Our target is 2'-5' RNA ligase, and we are looking at a 75-residue minibinder designed against it. The site of interest is made of two loops on the target and the beginning of a helix that follows one of them.

Here is the target sequence: MLLHAAFFPPREAVEQLVDLVRSVPGRPEEFAPVSVDDMHVHVTSFGNLARADAARLVAQLTEAAKEWAPPPRLQMAGCLALTAPGDLSVATPLVGDVDRLVSIARSIPDVVQALGLHVDRRRFRPQLPVGHVTPDTSLPYLERLVAALEGYIGPRWVLPDLVLLKPSWAYDGADSSADIHELIPIPAEPQPEIQPETQPETQTRTEAP

And here is the starting binder: SKKKKKKKRMKRYIPLFNYQLKERLKKDPEMGKLFKKMSFEEILEIVKENFPNYKLFKKYGFTEEQLKKVFEKVK

Modelled complex:
Amino acid sequence: MLLHAAFFPPREAVEQLVDLVRSVPGRPEEFAPVSVDDMHVHVTSFGNLARADAARLVAQLTEAAKEWAPPPRLQMAGCLALTAPGDLSVATPLVGDVDRLVSIARSIPDVVQALGLHVDRRRFRPQLPVGHVTPDTSLPYLERLVAALEGYIGPRWVLPDLVLLKPSWAYDGADSSADIHELIPIPAEPQPEIQPETQPETQTRTEAP
Amino acid sequence: SKKKKKKKRMKRYIPLFNYQLKERLKKDPEMGKLFKKMSFEEILEIVKENFPNYKLFKKYGFTEEQLKKVFEKVK
Repeated sequence: MLLHAAFFPPREAVEQLVDLVRSVPGRPEEFAPVSVDDMHVHVTSFGNLARADAARLVAQLTEAAKEWAPPPRLQMAGCLALTAPGDLSVATPLVGDVDRLVSIARSIPDVVQALGLHVDRRRFRPQLPVGHVTPDTSLPYLERLVAALEGYIGPRWVLPDLVLLKPSWAYDGADSSADIHELIPIPAEPQPEIQPETQPETQTRTEAP
Repeated sequence: SKKKKKKKRMKRYIPLFNYQLKERLKKDPEMGKLFKKMSFEEILEIVKENFPNYKLFKKYGFTEEQLKKVFEKVK
């Protein structure tokens, strides 16, 4: 099975970006946006794995995730557009605990290598693609889009998991919702054993009051 | 800040121009063969007449030297 790893920002943060991009005046052919359901930060490719190797990978990534605590706190902010030769993408960088995010992403190839599986050596880029330019993109449109994103500061959020997914872009009409293979939770730090009153009946909010 | 924004803008325009030129040449393979035989000035005159963003690229500081580098990659 073809497998990739990705980080998925929360729906509310992604929808805010989608709304901003949609607000930029222009013709539909001037930009190819990423679908709201497909917006994710690519981490690495595992290639085509046998089921047994995929199961071993899930088990080892789950173990490795214990070292990723506490979950990184992140925010999308700013714009990266056409930054390298052949790059047609427009993206927003991740900021916040980004050094820890990069450390998590870099640890995953080590897990793959320890399993004797093929390692994807491409660099992790802590950015969220929002779309790409087209043959019909005008300069005034691109300038408006970049200006809108350069002023963007998104909500703060906590990375809940690493997502393993089967790519759906090879299949026509397939949406991204069909292709999640596994979620690898990033645990909170271990806590001393607690004897809560039928816990977790006490709900703790993730944001300060 | 305005000077930095102008410099960032220029970095985007060269890749966009290169992409859109390559896409047009894919749709017109005979023009691609013709470009391989042409001088830079001959190619530039065709681009001036037929590439909608050319005047805007020049307005935003796209140079003939940058165009020459793009054309050398196509040839």

On the target, one loop supplies A81 through P85 and L88, the other supplies V133 through S138, and the helix adds L139, P140, L142, E143 and V146. Every structure here is computed, and every effect is a model's estimate rather than a measurement. Each step mutates the best design so far, which we'll call the current lead.

We begin with R9A, in the binder's first helix. The starting design can't be placed on the target with confidence, so we can't say what R9 touches. With R9A, this binder is predicted to bind about as well as before. Its placement stays uncertain, and removing the long, charged side chain makes no evident difference. The starting design remains the current lead.

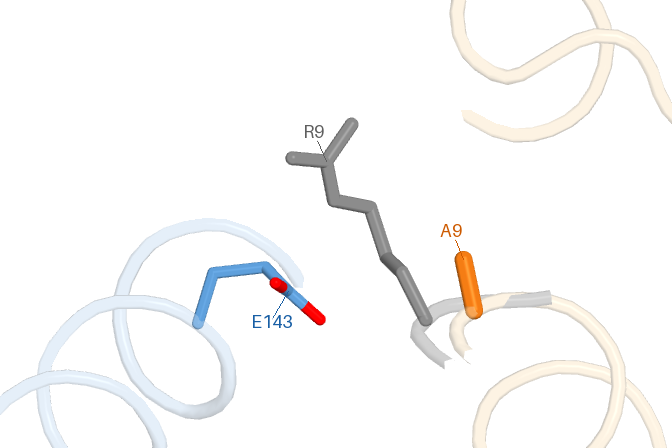
R9A is shown near target E143, with the old side chain in gray, the new one in orange and the target's residues in blue. In every panel, a dashed line is a polar contact in that particular model; the description keeps to bonds found in a majority of the models.

Next is Q20H, on the same helix, again with no known partners for the old residue. The Q20H mutant is expected to bind less avidly than the current lead. It has no reliable placement either. A histidine ring may be a poor substitute for glutamine's flexible amide, but that is chemical guesswork. We keep Q20.

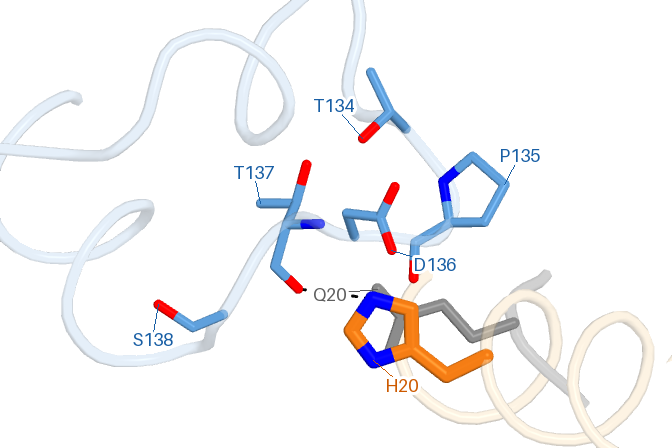
Q20H is shown with target residues T134 through S138.

L16M exchanges a branched hydrophobic side chain, whose contacts are unresolved, for an unbranched one. Predicted affinity following L16M decreases relative to the current lead. Methionine's extra flexibility could be a cost, though we have no trustworthy interface to check that against. L16 stays.

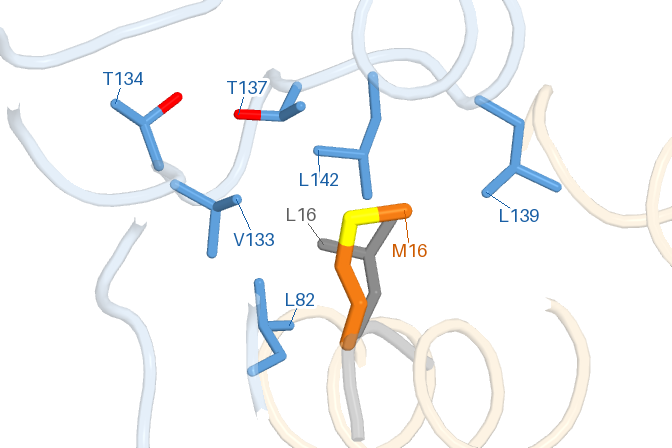
L16M is shown among target L82, V133, T134, T137, L139 and L142.

Now two mutations come together, L16I and Y19M, with neither old residue reliably located against the target. With this pair, the binder is predicted to bind more loosely, and its position is still unsettled. Isoleucine suits a helix less well than leucine, and methionine gives up an aromatic ring, so either could be responsible. Neither is kept.

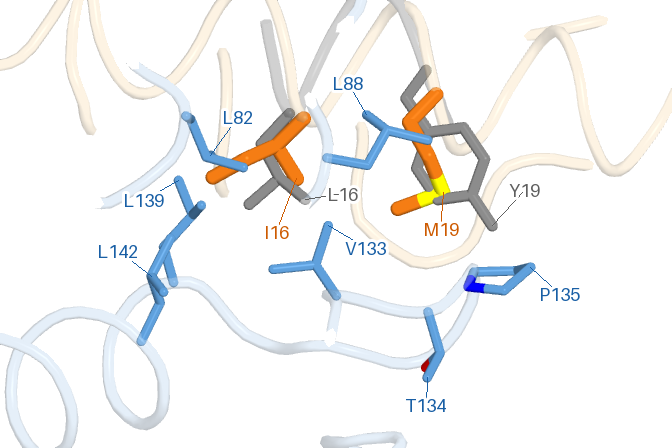
L16I and Y19M are shown with target residues including L82, L88, V133, P135 and L139.

E23P replaces a glutamate farther along the helix, also without assignable contacts. This mutant is expected to bind less avidly than the current lead. There is no dependable complex to inspect, but proline lacks the backbone NH that a helix uses for hydrogen bonding, so it may disturb the fold. We stay with the starting design.

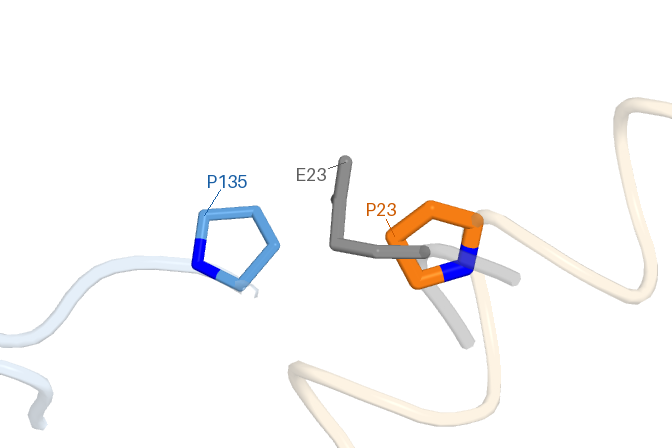
E23P is shown beside target P135.

P15N changes another residue in that helix, a proline whose partners we likewise can't identify. Predicted affinity following P15N increases greatly, and the binder now takes a well-defined position. N15 hydrogen-bonds to the backbone of target L82 and A84, and rests against L82. Removing proline may let the helix form properly, while the new amide may anchor it to the loop; this step can't separate the two effects. The P15N design becomes the current lead.

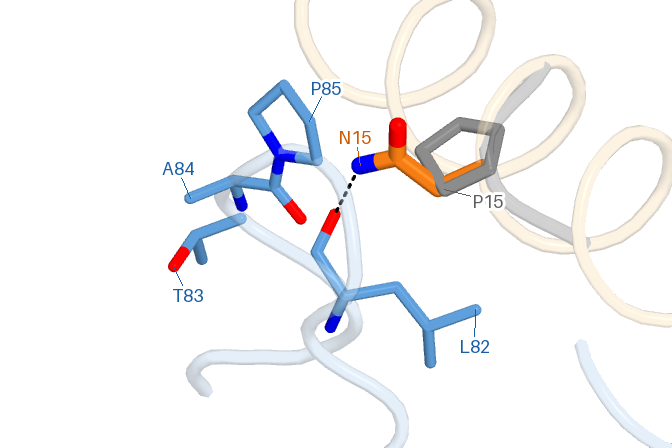
P15N is shown with target L82, T83, A84 and P85.

That brings us to Y13E. The binder's Y13 lies against target L139 and E143, and hydrogen-bonds to E143. With Y13E, the binder is predicted to bind much like the current lead. E13 still touches L139, but puts a negative charge near E143. Elsewhere, binder N53 loses its packing against L139 and its hydrogen bonds to the backbone of T137 and L139. The contacts don't explain why all this costs so little. The lead is unchanged.

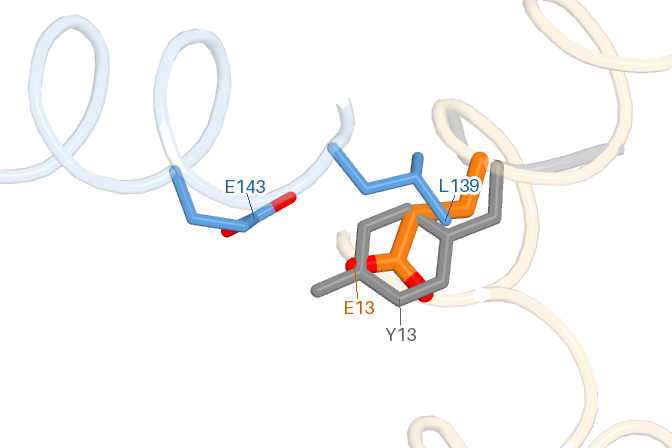
Y13E is shown with target L139 and E143.

N53D takes us into a binder loop, where N53 hydrogen-bonds to the backbone of target T137 and L139 and sits against S138 and L139. The N53D mutant is expected to bind about as the current lead does. D53 loses the bond to T137 but keeps the packing and the bond to L139. Aspartate has nearly the shape of asparagine, which may be enough here. We carry on with N53.

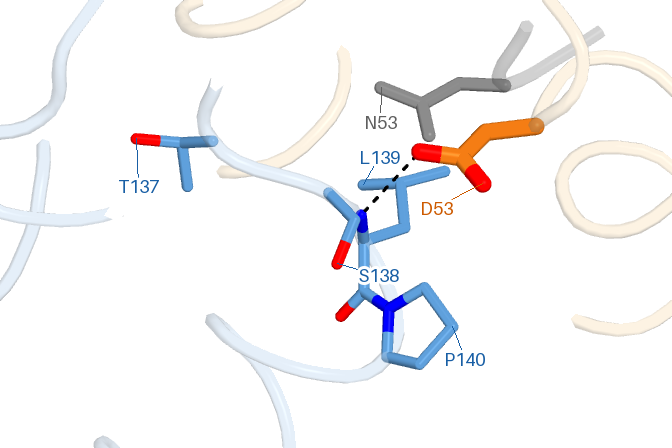
N53D is shown with target T137, S138, L139 and P140.

The next step combines Y13M and L56D. Y13, you'll recall, touches target L139 and hydrogen-bonds to E143, while the binder's loop residue L56 leans on L139 and P140. Predicted affinity following the pair increases over the current lead. M13 keeps the L139 contact and gives up E143, and D56 still meets L139 and P140. Binder N53 loses both its packing and its hydrogen bond with L139. These contacts offer no clear reason for the gain, and we can't credit either mutation alone. Both go into the new lead.

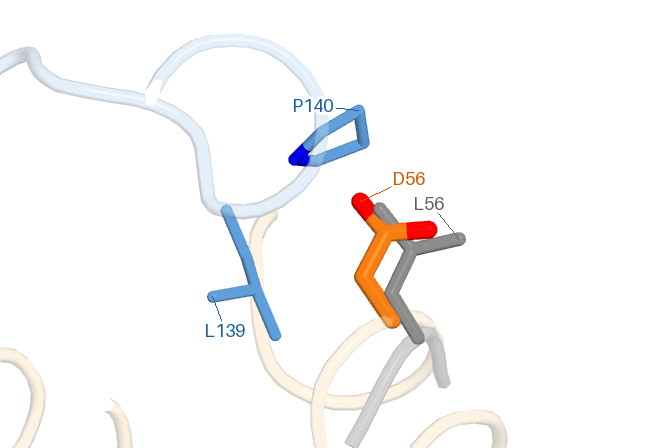
L56D is shown with target L139 and P140.

K58I alters a binder loop residue that makes no consistent contact with the target. With K58I, the binder is predicted to bind about as tightly as the current lead. Isoleucine finds no lasting partner either, so the position probably lies outside the working interface. K58 is retained.

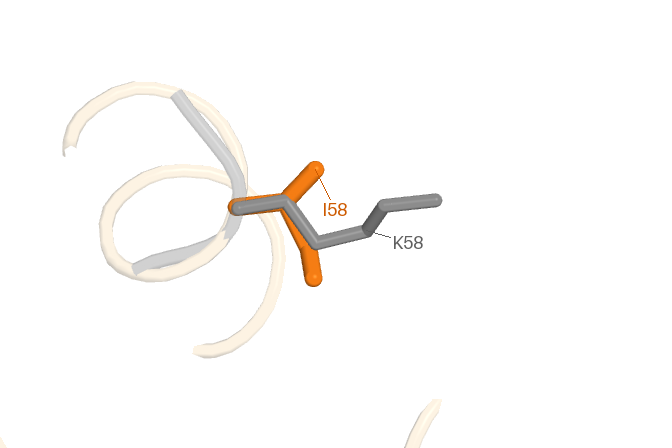
K58I is shown, with no target residue near enough to draw.

Now consider M13E together with Y19F. M13 touches target L139, and Y19 spreads across target L88, V133, T134 and P135. The double mutant is expected to bind far less avidly than the current lead. F19 keeps the same neighbors, and E13 keeps L139 while bringing its negative charge close to E143. Binder Y60 loses contact with E143, and binder K11 gains a hydrogen bond to the backbone of target T83.

Charge repulsion is a tempting explanation, but glutamate at position 13 was tolerated earlier, when it replaced tyrosine. The loss of methionine, the missing hydroxyl at position 19, or the combination could matter. We keep M13 and Y19.

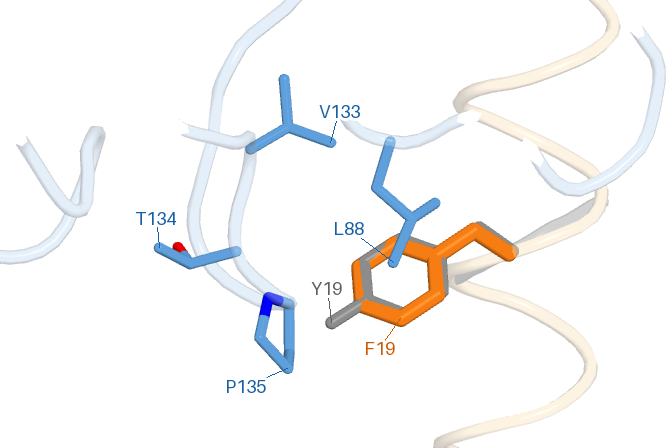
Y19F is shown with target L88, V133, T134 and P135.

With E23I we return to a glutamate that we can now see resting on target P135. Predicted affinity following E23I is roughly maintained. I23 rests on the same proline, which suggests that this contact needs some side-chain carbon rather than a charge. It also fits the idea that proline's trouble at position 23 lies in the backbone. The current lead stands.

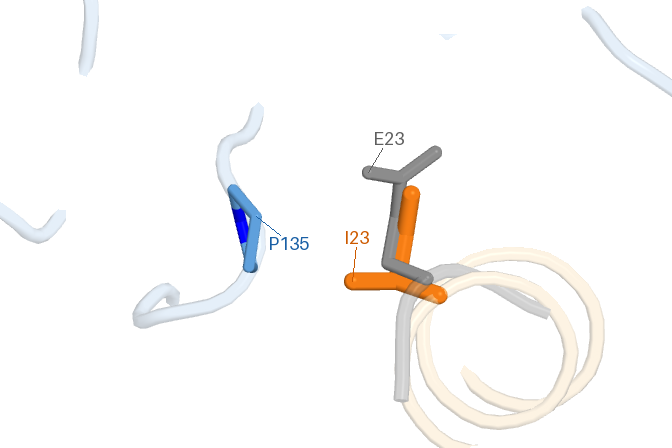
E23I is shown beside target P135.

N53S shortens a side chain that, in the current lead, hydrogen-bonds to the backbone of target T137. With N53S, the binder is predicted to bind more loosely. S53 has no persistent contact, and its neighbors let go too: binder D56 loses target P140, F57 loses L139, and Y60 loses E143. Since aspartate was tolerated without the T137 bond, the likelier problem is that serine is too short to seat this loop. N53 stays.

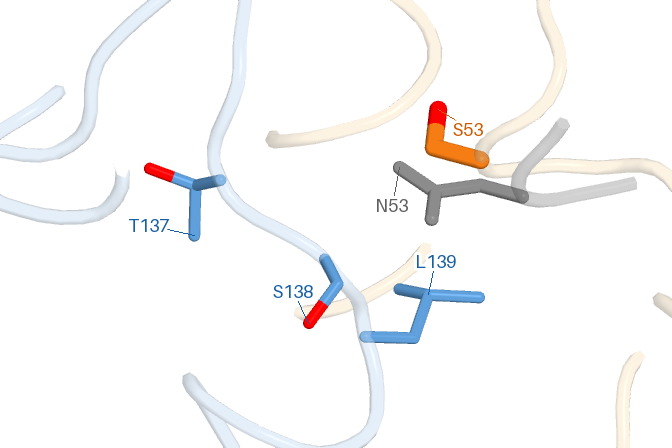
N53S is shown with target T137, S138 and L139.

Next, R12K comes with Q20E. R12 lies along target A81, L82, L142 and V146 and forms a salt bridge with E143. Q20 touches target P135 and hydrogen-bonds to the backbone of T134, P135 and T137. This mutant is expected to bind far less avidly than the current lead.

K12 gains a hydrogen bond to the backbone of A81, but loses L142 and the salt bridge. E20 still touches P135 but makes none of glutamine's hydrogen bonds, plausibly because a carboxylate can't donate to backbone carbonyls. Binder R9 also stops packing against E143, and binder L16 against L82. Either mutation could account for much of the drop, and both are discarded.

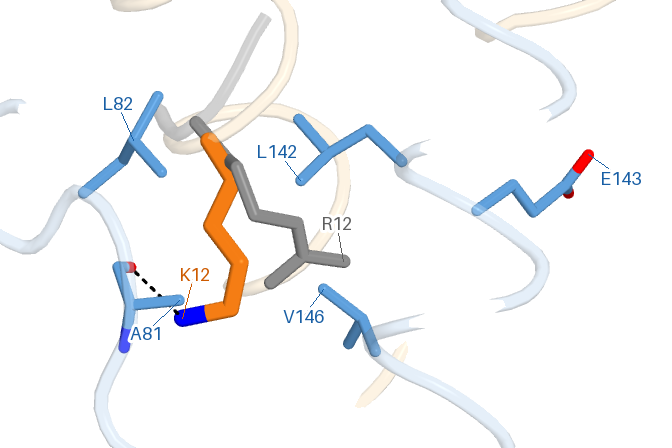
R12K is shown with target A81, L82, L142, E143 and V146.

D56M revisits the aspartate that sits against target L139 and P140. Predicted affinity following D56M decreases relative to the current lead. M56 touches the same residues, so the contacts don't account for it. Together with the earlier gain from a pair that removed leucine here, it hints that a small polar residue suits this loop better than a larger hydrophobic one. We keep D56.

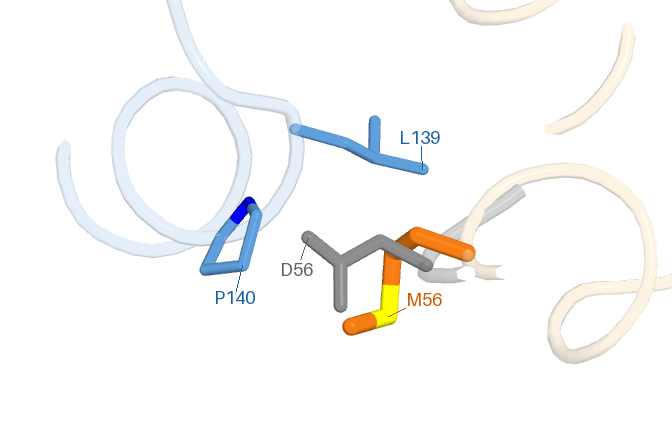
D56M is shown with target L139 and P140.

N15D changes the amide that hydrogen-bonds to the backbone of target L82 and A84. With N15D, the binder is predicted to bind more loosely. D15 only grazes those residues, and binder L16 loses its contact with L82. Aspartate keeps the shape but lacks the donor NH2, so N15 probably offers more than the mere absence of proline. It stays in the lead.

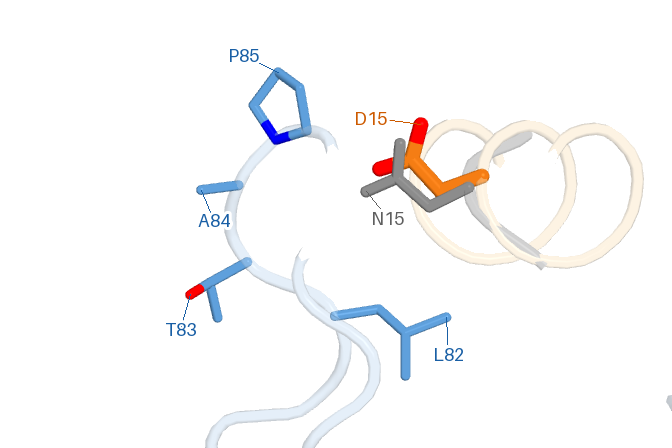
N15D is shown with target L82, T83, A84 and P85.

F57V puts a smaller side chain in place of a binder loop phenylalanine that lies against target L139. The F57V mutant is expected to bind more avidly than the current lead. V57 itself makes no regular contact with the target. However, binder N53 regains its packing and backbone hydrogen bond with L139, and K11 bonds to the backbone of target T83, while D56 loses P140 and Y60 loses E143. Removing the bulky ring may let the binder settle differently against the site. This mutation is carried forward.

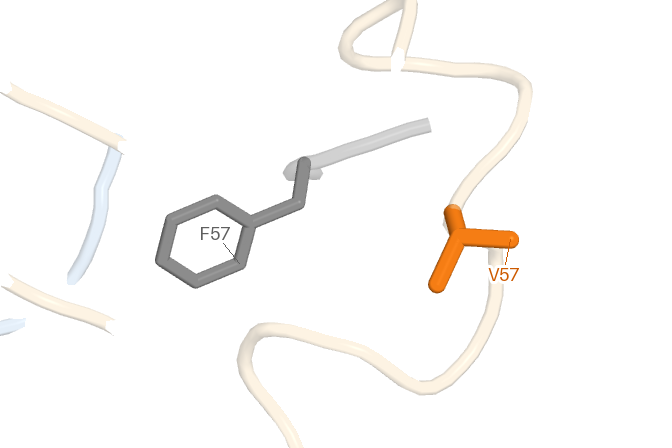
F57V is shown with the old binder laid onto the new pose and no target residue near enough to draw.

That gives us the best design overall. It carries Y13M, P15N, L56D and F57V, has a confidently modelled interface, and is predicted to bind far better than the starting binder.

Here is its sequence: SKKKKKKKRMKRMINLFNYQLKERLKKDPEMGKLFKKMSFEEILEIVKENFPNYKDVKKYGFTEEQLKKVFEKVK

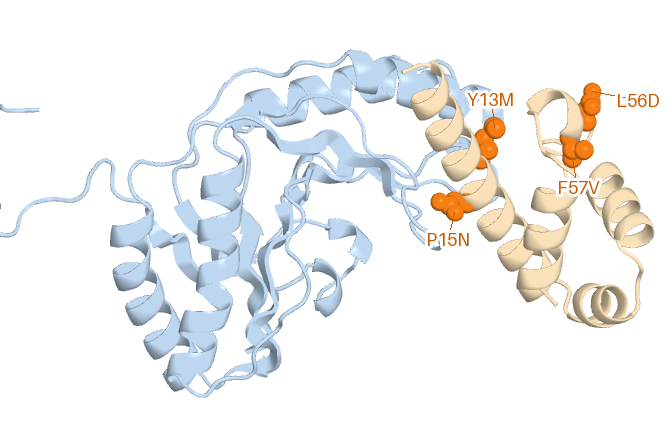
The whole final complex is shown with the target in pale blue, the binder in pale orange and the side chains that differ from the start as orange spheres.

So what does this target want from a binder? The predictions favor a helix whose side chains can donate hydrogen bonds to the backbone of both target loops. Binder N15 does this at L82 and A84, and Q20 at T134, P135 and T137. Around those amides, the modelled interface is largely hydrophobic: binder L16 spans target L82, V133, T137 and L139, Y19 covers L88 and V133 through P135, and M13 meets L139. The binder's R9 and R12 pair with target E143, and R12 also lays its long side chain across the nearby nonpolar surface.

In the binder's loop, N53, Y54 and Y60 gather around target L139. There the predictions favor an asparagine-sized side chain at 53, aspartate over methionine at 56, and valine over phenylalanine at 57. Isoleucine is tolerated at 58, as it is at helix position 23.

They disfavor proline at binder positions 15 and 23, aspartate at 15, and serine at 53. Methionine at 16 and histidine at 20 also fare worse, though both were tried before the binder had a reliable placement. R12 and Y19 were changed only in pairs, so their separate worth is uncertain, but each of those pairs lowers predicted affinity, and the cautious choice is to keep the arginine and the tyrosine.